The starting design is a 122-residue nanobody that sits with its three CDR loops against a patch of strands and loops on a SLAP domain-containing protein from an unclassified Psychrobacillus.

Target sequence: MQQLKFEPSWNKAVAAKDREQIERIFRRTKNHVNKDILFSPIRVAINHKKEFLATVLIHNFTSQELAFNNTRLVYTMENELVAEHVFTVPALTLPPETSMPWTFIFPTHNYVEEIPSLEGNLRIEGPKST

Starting nanobody: QVQLQESGGGLVQAGGSLRLSCAKSGRTDDIRTTGWFRQAPGKEREFVAAIFDNSGYTNYADSVKGRFTILRDKGMNTAYLQMNSLEPEDTAVYYCAASLRLRRYSRDYDFWGQGTQVTVSS

Folding the sequences together gives this model.
């Protein structure tokens, strides 16, 4: 059974309105039938340092623990890559059958100058070889 | 601080193939996008193809999709443009360019090569 969890520091900071939105997204997605990793969009922003912030609900629908160690994430819009970065996030570990919200921060040079929108999708990607 | 040198241009018959190379030197670690552009006589320089140096993700102009392939070596110091099914309309000077940012279709690249001529005869 899929569970919704919050990382402790996230849990301290999240506003009640944002928690309600995340819980609604979770209720709509928790019965996903494939045993894979999925990211549900919550919001996007550009901060004052010109970084691209992608806030997502991470779904680990697998029977294995999910960790982010040297993990390439890509953000696509209309099947076009608009941001990419390699993440190592020791605080972010998802038990099996667990969903957790998280904000991934893409450095200024790692997204295209077009403004990313919530219409995009985050996914795990490996490096492509020639 | 980054230098780009194109090579591999030449004369080729319509329907033929050609591979262009772009050797990158200098401070290449910060390059995020490598692209190919072309300029025919009397026309503006136009986008052909680009590759994101870190992920390998590629973008192509509609006019070359299915015919041209942008490739890179494993060290990401050399990019290639494989051009197949060449047409006389592909005749142009081809330029390699590099950007310190991800670029999808923009011509705002930071570094440019000198260009290599490709001539496609019918």
């Amino acid at each position: 059974m899929q569970q919704l969890k919050f990382e402790p520091s996230w849990n301290k900071a999240v506003a009640a309105k944002d928690r309600e939105q995340i819980e609604r997204i979770f209720r709509r997605t928790k019965n996903h039938v494939n045993k894979d990793i999925l990211f549900s969009p919550i919001r996007v922003a550009i901060n004052h340092k010109k970084e691209f912030l992608a806030t997502v609900l991470i779904h680990n629908f697998t029977s294995q623990e999910l960790a982010f160690n040297n993990t390439r994430l890509v953000y696509t819009m209309e099947n076009e890559l608009v941001a990419e970065h390699v993440f190592t996030v020791p605080a972010l570990t998802l038990p099996p059958e667990t969903s957790m919200p998280w904000t991934f921060i893409f450095p200024t040079h790692n997204y295209v100058e077009e403004i990313p929108s919530l219409e995009g999708n985050l996914r795990i990607e490996g490096p492509k070889s020639t | 601080q980054v230098q780009l040198q194109e090579s591999g241009g030449g004369l080729v018959q319509a329907g033929g193939s050609l591979r262009l190379s772009c050797a990158k030197s200098g401070r290449t670690d910060d390059i995020r996008t490598t692209g190919w552009f072309r300029q025919a006589p009397g026309k503006e320089r136009e986008f052909v193809a680009a590759i994101f140096d870190n992920s390998g993700y590629t973008n192509y102009a509609d006019s070359v999709k299915g015919r041209f392939t942008i490739l890179r070596d494993k060290g990401m110091n050399t990019a290639y443009l494989q051009m197949n099914s060449l047409e006389p309309e592909d005749t142009a000077v081809y330029y390699c360019a590099a950007s310190l940012r991800l670029r999808r279709y923009s011509r705002d690249y930071d570094f440019w090569g000198q260009g290599t001529q490709v001539t496609v005869s019918s």

Every structure and outcome here is computed rather than measured, with each substitution judged by scoring the interface of a predicted complex. Numbering runs sequentially along each chain, without an antibody scheme.

In the nanobody's CDR1, R32 hydrogen-bonds to target N110. In CDR2, F52 and Y57 rest against target L81, while N54 and S55 form hydrogen bonds with target R72 and E84, respectively. CDR3 settles L102 among target A83, N110, Y111 and V112, with a backbone hydrogen bond to target H109. Further along that loop, R103 forms a salt bridge with target E113, R104 lies across target E80, V82 and V112, and Y105 hydrogen-bonds to target E80.

What does Y57N/L102S/R104W do to this design?

Result: It ranks far worse, and the starting design stays. The mutant cannot be placed reliably on the target. Small polar residues replace the CDR2 ring that covered target L81 and the CDR3 leucine beside target Y111, while a bulky tryptophan replaces the arginine near target E80. Lost packing is a plausible cause, though no single substitution can be blamed.

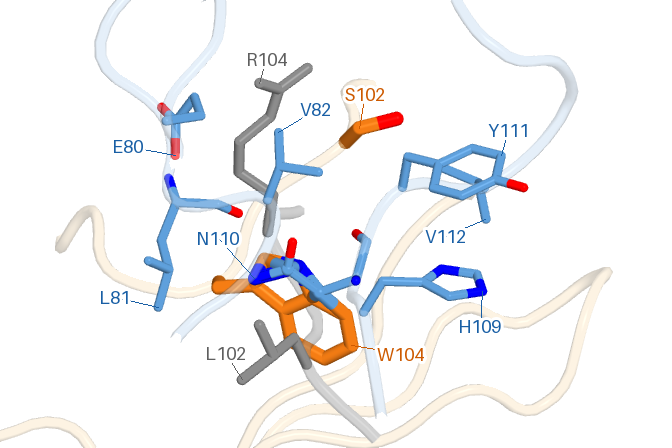
R104W and L102S near target E80, V82 and Y111, with old side chains in gray, new ones in orange and target residues in blue. Throughout, dashed lines are the polar contacts of just the one model drawn; the text goes by what most predictions agree on, which may be fewer bonds.

How does F52V/D53W/S55L, all in CDR2, compare?

Result: Computed binding goes up, and this becomes the best design so far. The smaller V52 still reaches target L81, and W53 finds no lasting partner. L55 trades serine's hydrogen bond to target E84 for packing against target R72, L81 and E84. Nearby, binder Y57 gains contact with target T76. Broader nonpolar contact may explain the gain, but the three substitutions are carried forward as a group.

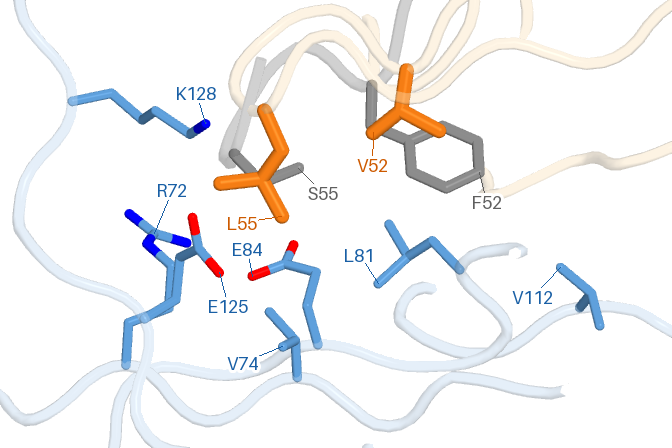
S55L and F52V with target R72, L81 and E84.

What follows from adding V52G/L100R/S106N?

Result: The predicted effect is strongly negative, with no dependable binding orientation. Glycine removes the side chain that met target L81 and makes the backbone more flexible. In CDR3, L100 only grazed target H109 and S106 had no regular partner, so their old contacts explain little.

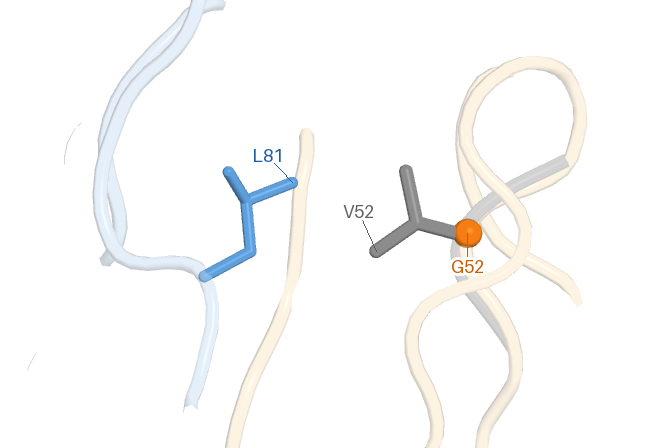
V52G beside target L81, with the mutant laid onto the earlier design's pose.

How does the CDR3 mutant L102I/R103M/R104Y fare?

Result: It ranks far lower, and its position on the target is uncertain. Methionine and tyrosine cannot replace the salt bridges from binder R103 to target E113 and from binder R104 to target E80 and E114. Isoleucine also branches closer to the backbone than leucine, which might disturb the fit against target N110 and Y111.

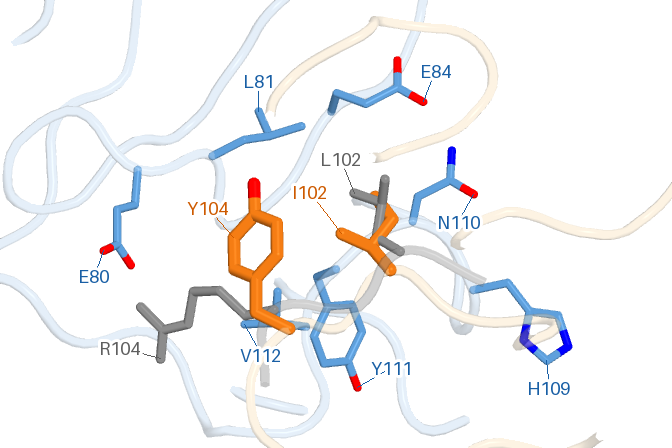
L102I and R104Y with target E80, L81, N110 and Y111.

What about R32F alone, in CDR1?

Result: The mutant ranks higher and is carried forward. Arginine's hydrogen bond to target N110 gives way to a phenyl ring against target H109, and binder L102 adds contacts with target V82 and V112. Histidine offers a flat surface for an aromatic neighbour, so the gain may come from that pairing, the adjusted CDR3 packing, or both.

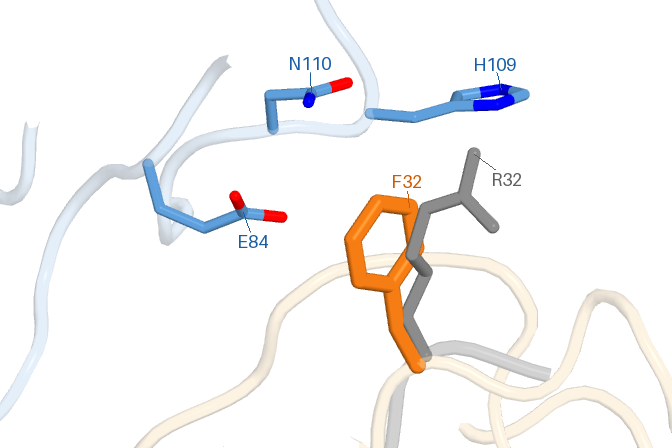
R32F with target E84, H109 and N110.

Where does G56P/R104I/Y105R rank?

Result: Far lower than the best design so far, and without a trustworthy model of the complex. Isoleucine cannot keep the salt bridge from binder R104 to target E80, a residue that binder Y105 also hydrogen-bonded. G56 had no stable contact, but proline restricts the backbone and could reshape CDR2.

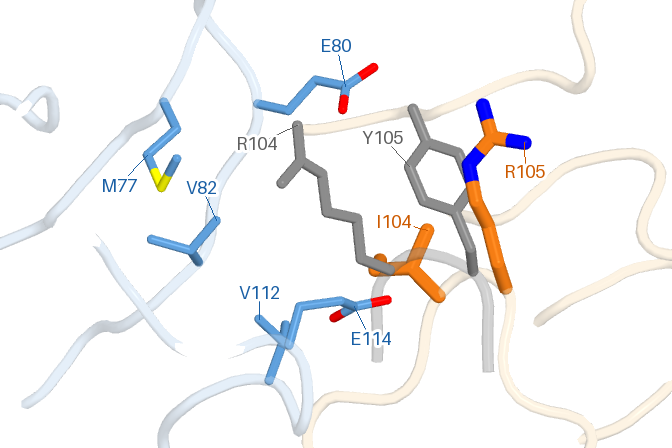
R104I and Y105R near target E80, V82 and E114, with the mutant overlaid on the earlier pose.

What happens with V52N/S106N/Y109W?

Result: Computed binding goes down sharply. Binder N52 still meets target L81 and adds a hydrogen bond to target E84. In CDR3, N106 loses the hydrogen bond that serine now makes to target E113, while W109 stays out of contact. Placing a polar amide against leucine may be costly, but the contacts do not explain so large a drop.

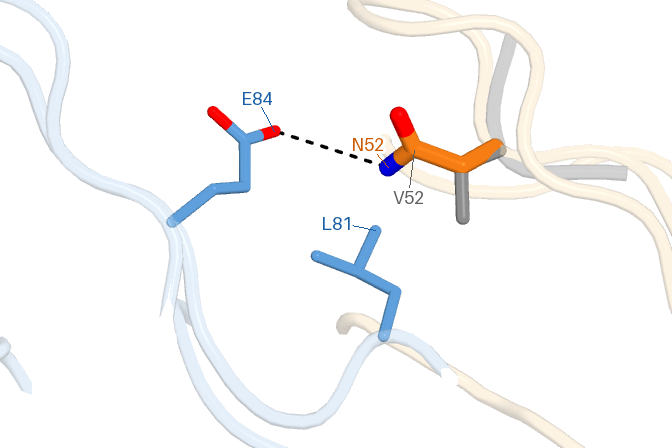
V52N with target L81 and E84.

How does the design respond to L55I/Y57I/L102F?

Result: It is far inferior by the score, and no reliable pose emerges. Binder Y57 had been hydrogen-bonding to target R123 and E125, which isoleucine cannot do. Phenylalanine may crowd the space where binder L102 fitted between target L81 and Y111, and I55 changes the shape presented to target R72 and E84.

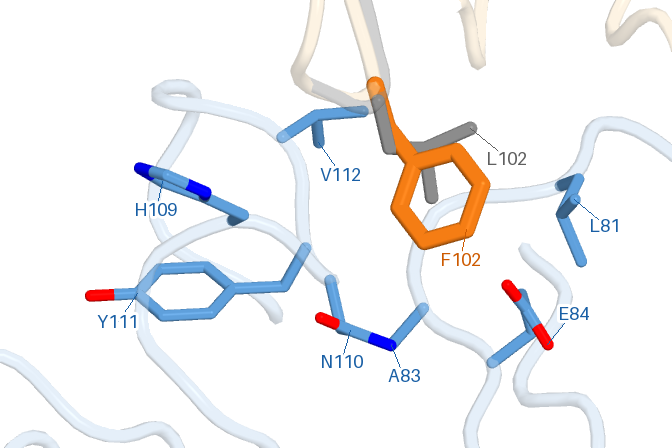
L102F among target L81, A83, N110 and Y111, with the mutant superimposed on the earlier pose.

What is the effect of F32Y/L102G/S106N?

Result: The predicted effect is negative and large, leaving the binding mode unresolved. Glycine deletes the well-surrounded side chain of binder L102, a likely contributor. However, the mutant also adds a hydroxyl to the ring against target H109 and replaces the serine bonded to target E113.

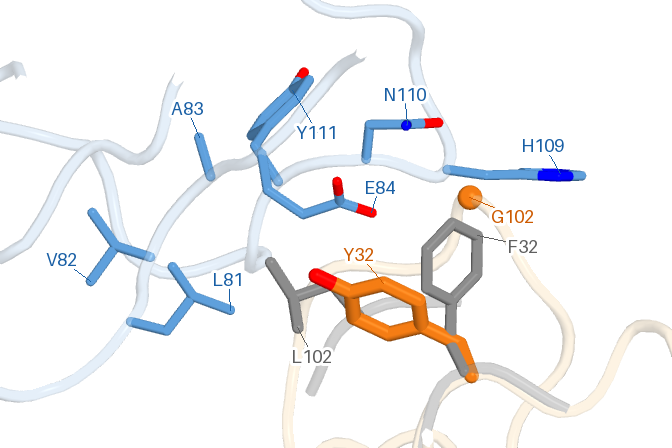
L102G and F32Y near target H109, N110 and Y111, with the mutant placed on the earlier pose.

How does F32R/N54H/Y105R, with one substitution in each CDR, turn out?

Result: It is superior by the score and becomes the best design so far. The restored R32 forms a salt bridge with target E84 and hydrogen-bonds to target N110 and the backbone of H109. R105 replaces tyrosine's hydrogen bond to target E80 with a salt bridge and adds a backbone hydrogen bond to target E113. H54 has no consistent partner.

Matching these acidic residues with arginines probably helps, although no substitution is isolated. Context matters too: phenylalanine outranked arginine at binder position 32 earlier, and Y105R has already appeared in a much lower-ranking mutant.

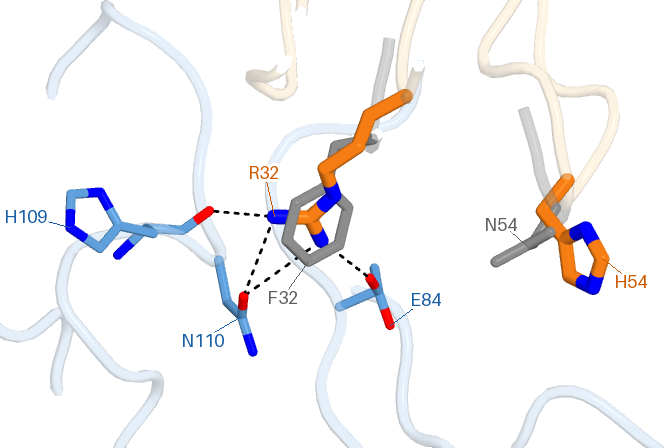
F32R and N54H with target E84, H109 and N110.

What does S106N do by itself?

Result: The mutant ranks worse, so serine stays. In CDR3, S106 sits against target E113 and makes a backbone hydrogen bond to it, whereas asparagine only brushes that glutamate. A small side chain may be what lets the loop approach closely.

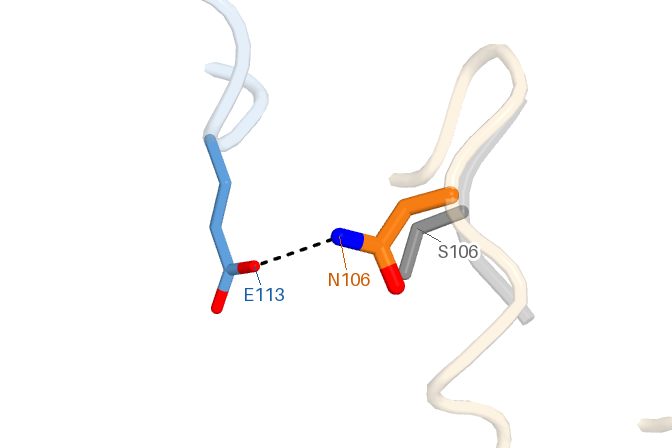
S106N beside target E113.

What comes of Y57P/L102D/R103M?

Result: Computed binding falls steeply, and the nanobody has no well-defined placement. Proline removes the tyrosine that spanned target V74, T76, L81 and E125. Aspartate brings a charge to the site where leucine met target N110 and Y111, close to an already acidic surface. Binder R103 made only faint contact by this stage, so its loss may matter less.

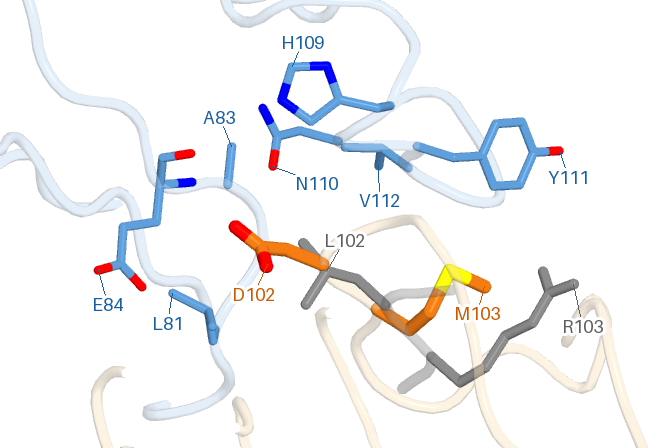
L102D and R103M with target E84, N110, Y111 and V112.

Which way does V52N/R104I/S106D move the ranking?

Result: It ranks much lower, with too uncertain a pose to read new contacts. Isoleucine gives up binder R104's salt bridges to target E80 and E114, and aspartate introduces a negative charge where serine met target E113. Both plausibly spoil the charge match, while N52 makes the partner of target L81 polar.

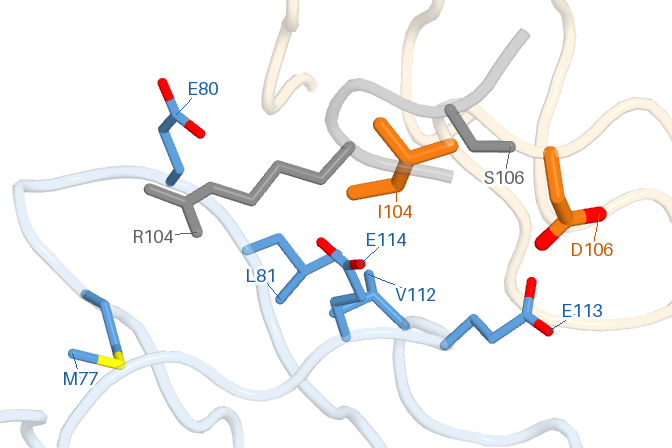
R104I and S106D with target E80, E113 and E114.

And the single substitution L102H?

Result: This mutant ranks far worse. The histidine touches target L81, E84 and N110 and hydrogen-bonds to E84, but leucine's contact with target Y111 is gone. Binder R32 also loses its salt bridge to target E84. The polar ring may compete for that glutamate while filling the site less well, so a new hydrogen bond need not be a net gain.

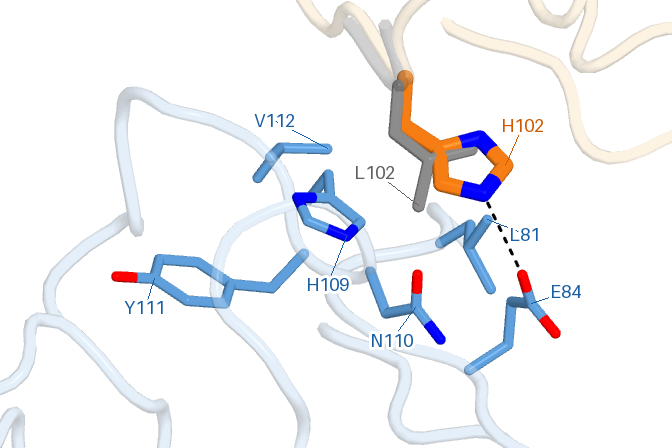
L102H among target L81, E84, N110 and Y111.

How does V52N/R104I/Y109S perform?

Result: The predicted effect is heavily negative. Binder N52 remains against target L81, but I104 holds none of arginine's contacts with target E80, V112, E113 and E114. The neighbouring R105 loses its salt bridge to target E80 as well, suggesting a wider loosening of CDR3. Binder position 109 has no lasting contact before or after.

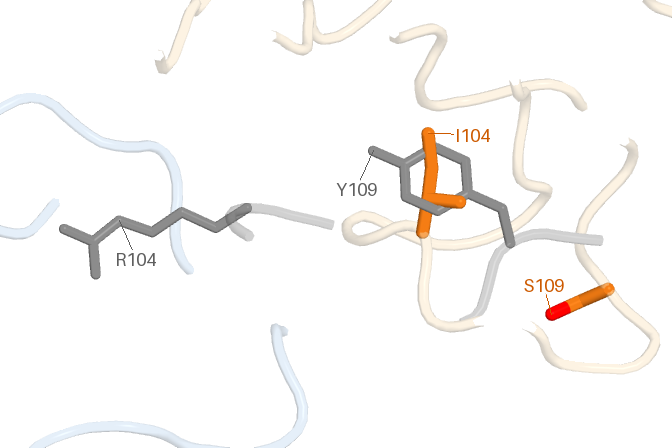
R104I and Y109S, with the old binder laid onto the new pose and no target residue near enough to draw.

What changes with Y57F/R101K/S106L?

Result: Computed binding drops a long way, and the complex cannot be modelled with confidence. Phenylalanine keeps the ring of binder Y57 but lacks the hydroxyl for hydrogen bonding to target R123 and E125. Leucine adds bulk where serine approached target E113, while K101 keeps the charge at a position that only skimmed target H109. The missing hydroxyl and the added bulk are both reasonable suspects.

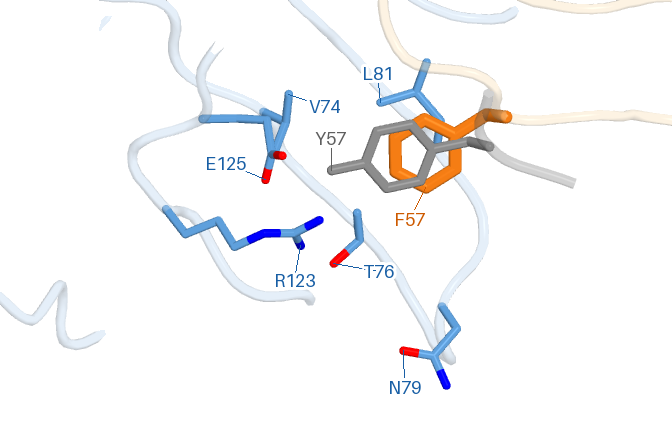
Y57F with target V74, T76, L81, R123 and E125.

Where does V52Y/R105Q/S106R land?

Result: It is far inferior by the score. Binder Q105 loses the salt bridge to target E80, although R106 forms one with target E113 and Y52 reaches target L81 and V112. Binder D108 also comes close to the like charge of target E113. Where a positive charge sits may matter more than simply having it, though the tyrosine's part cannot be separated out.

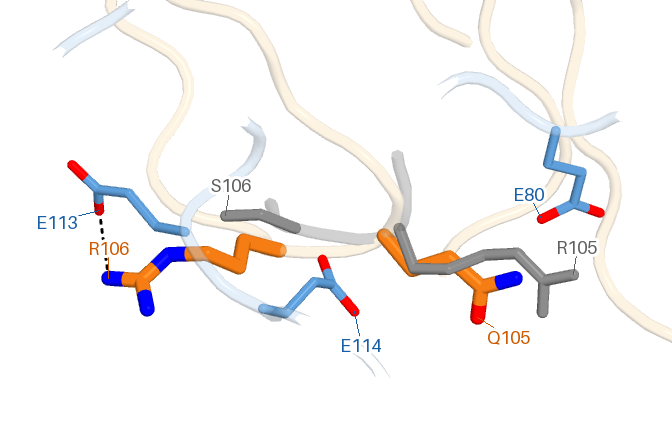
S106R and R105Q with target E80, E113 and E114.

How does S106Q alone compare?

Result: It ranks lower and is set aside. Glutamine makes only glancing contact with target V112, E113 and E114, losing serine's backbone hydrogen bond to E113. Binder R101 gains a salt bridge to target E113, but binder R104 loses its packing against target V112. As with asparagine, a larger residue seems to fit less closely here.

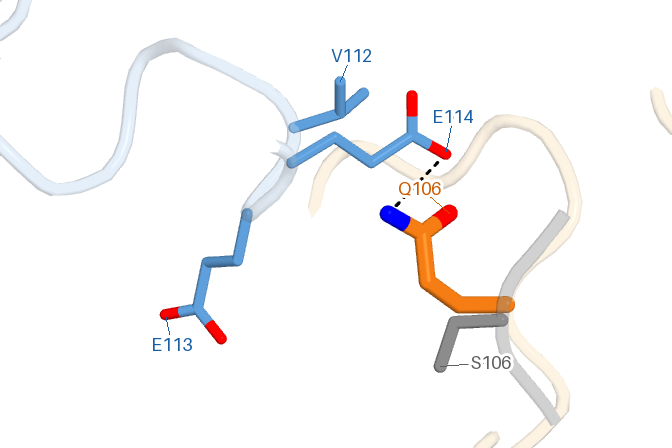
S106Q with target V112, E113 and E114.

The best design overall is the one produced by F32R/N54H/Y105R. It ranks far better than the start and has a confidently predicted interface. With position 32 back to arginine, its net substitutions are F52V/D53W/N54H/S55L/Y105R.

Final nanobody: QVQLQESGGGLVQAGGSLRLSCAKSGRTDDIRTTGWFRQAPGKEREFVAAIVWHLGYTNYADSVKGRFTILRDKGMNTAYLQMNSLEPEDTAVYYCAASLRLRRRSRDYDFWGQGTQVTVSS

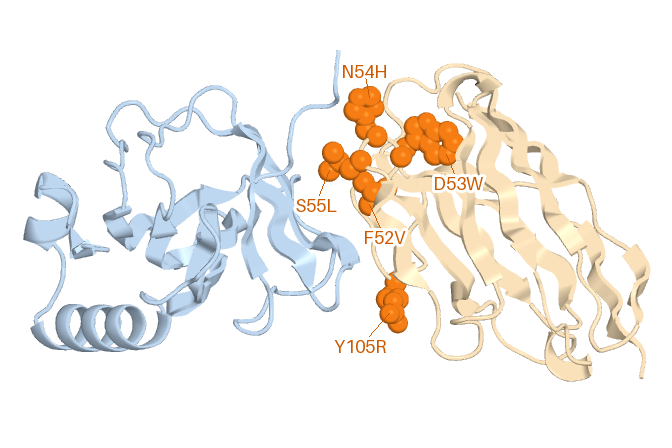
The whole final complex, with the target in pale blue, the binder in pale orange and side chains that differ from the start as orange spheres.

For this target, the predictions favor a binder that combines nonpolar packing with arginines facing the glutamates. The packing comes from leucine at 102 against target N110 and Y111, valine at 52 against target L81, and leucine at 55 along target R72 and E84. Tyrosine at 57 supplies both a ring for the target's strands and hydrogen bonds to target R123 and E125. Binder R32 pairs with target E84, R104 with target E80 and E114, and R105 with target E80, while a small serine at 106 lies close to target E113. An aromatic ring at binder position 32 can also serve, and W53 and H54 have no clear contact role.

The predictions disfavor histidine at binder position 102 and the larger amides at 106, each tested alone. Less directly, the combined mutants argue against other replacements for L102 or Y57, glycine or polar residues at 52, removing the positive charge at 104 or 105, and bringing acidic side chains near target E113.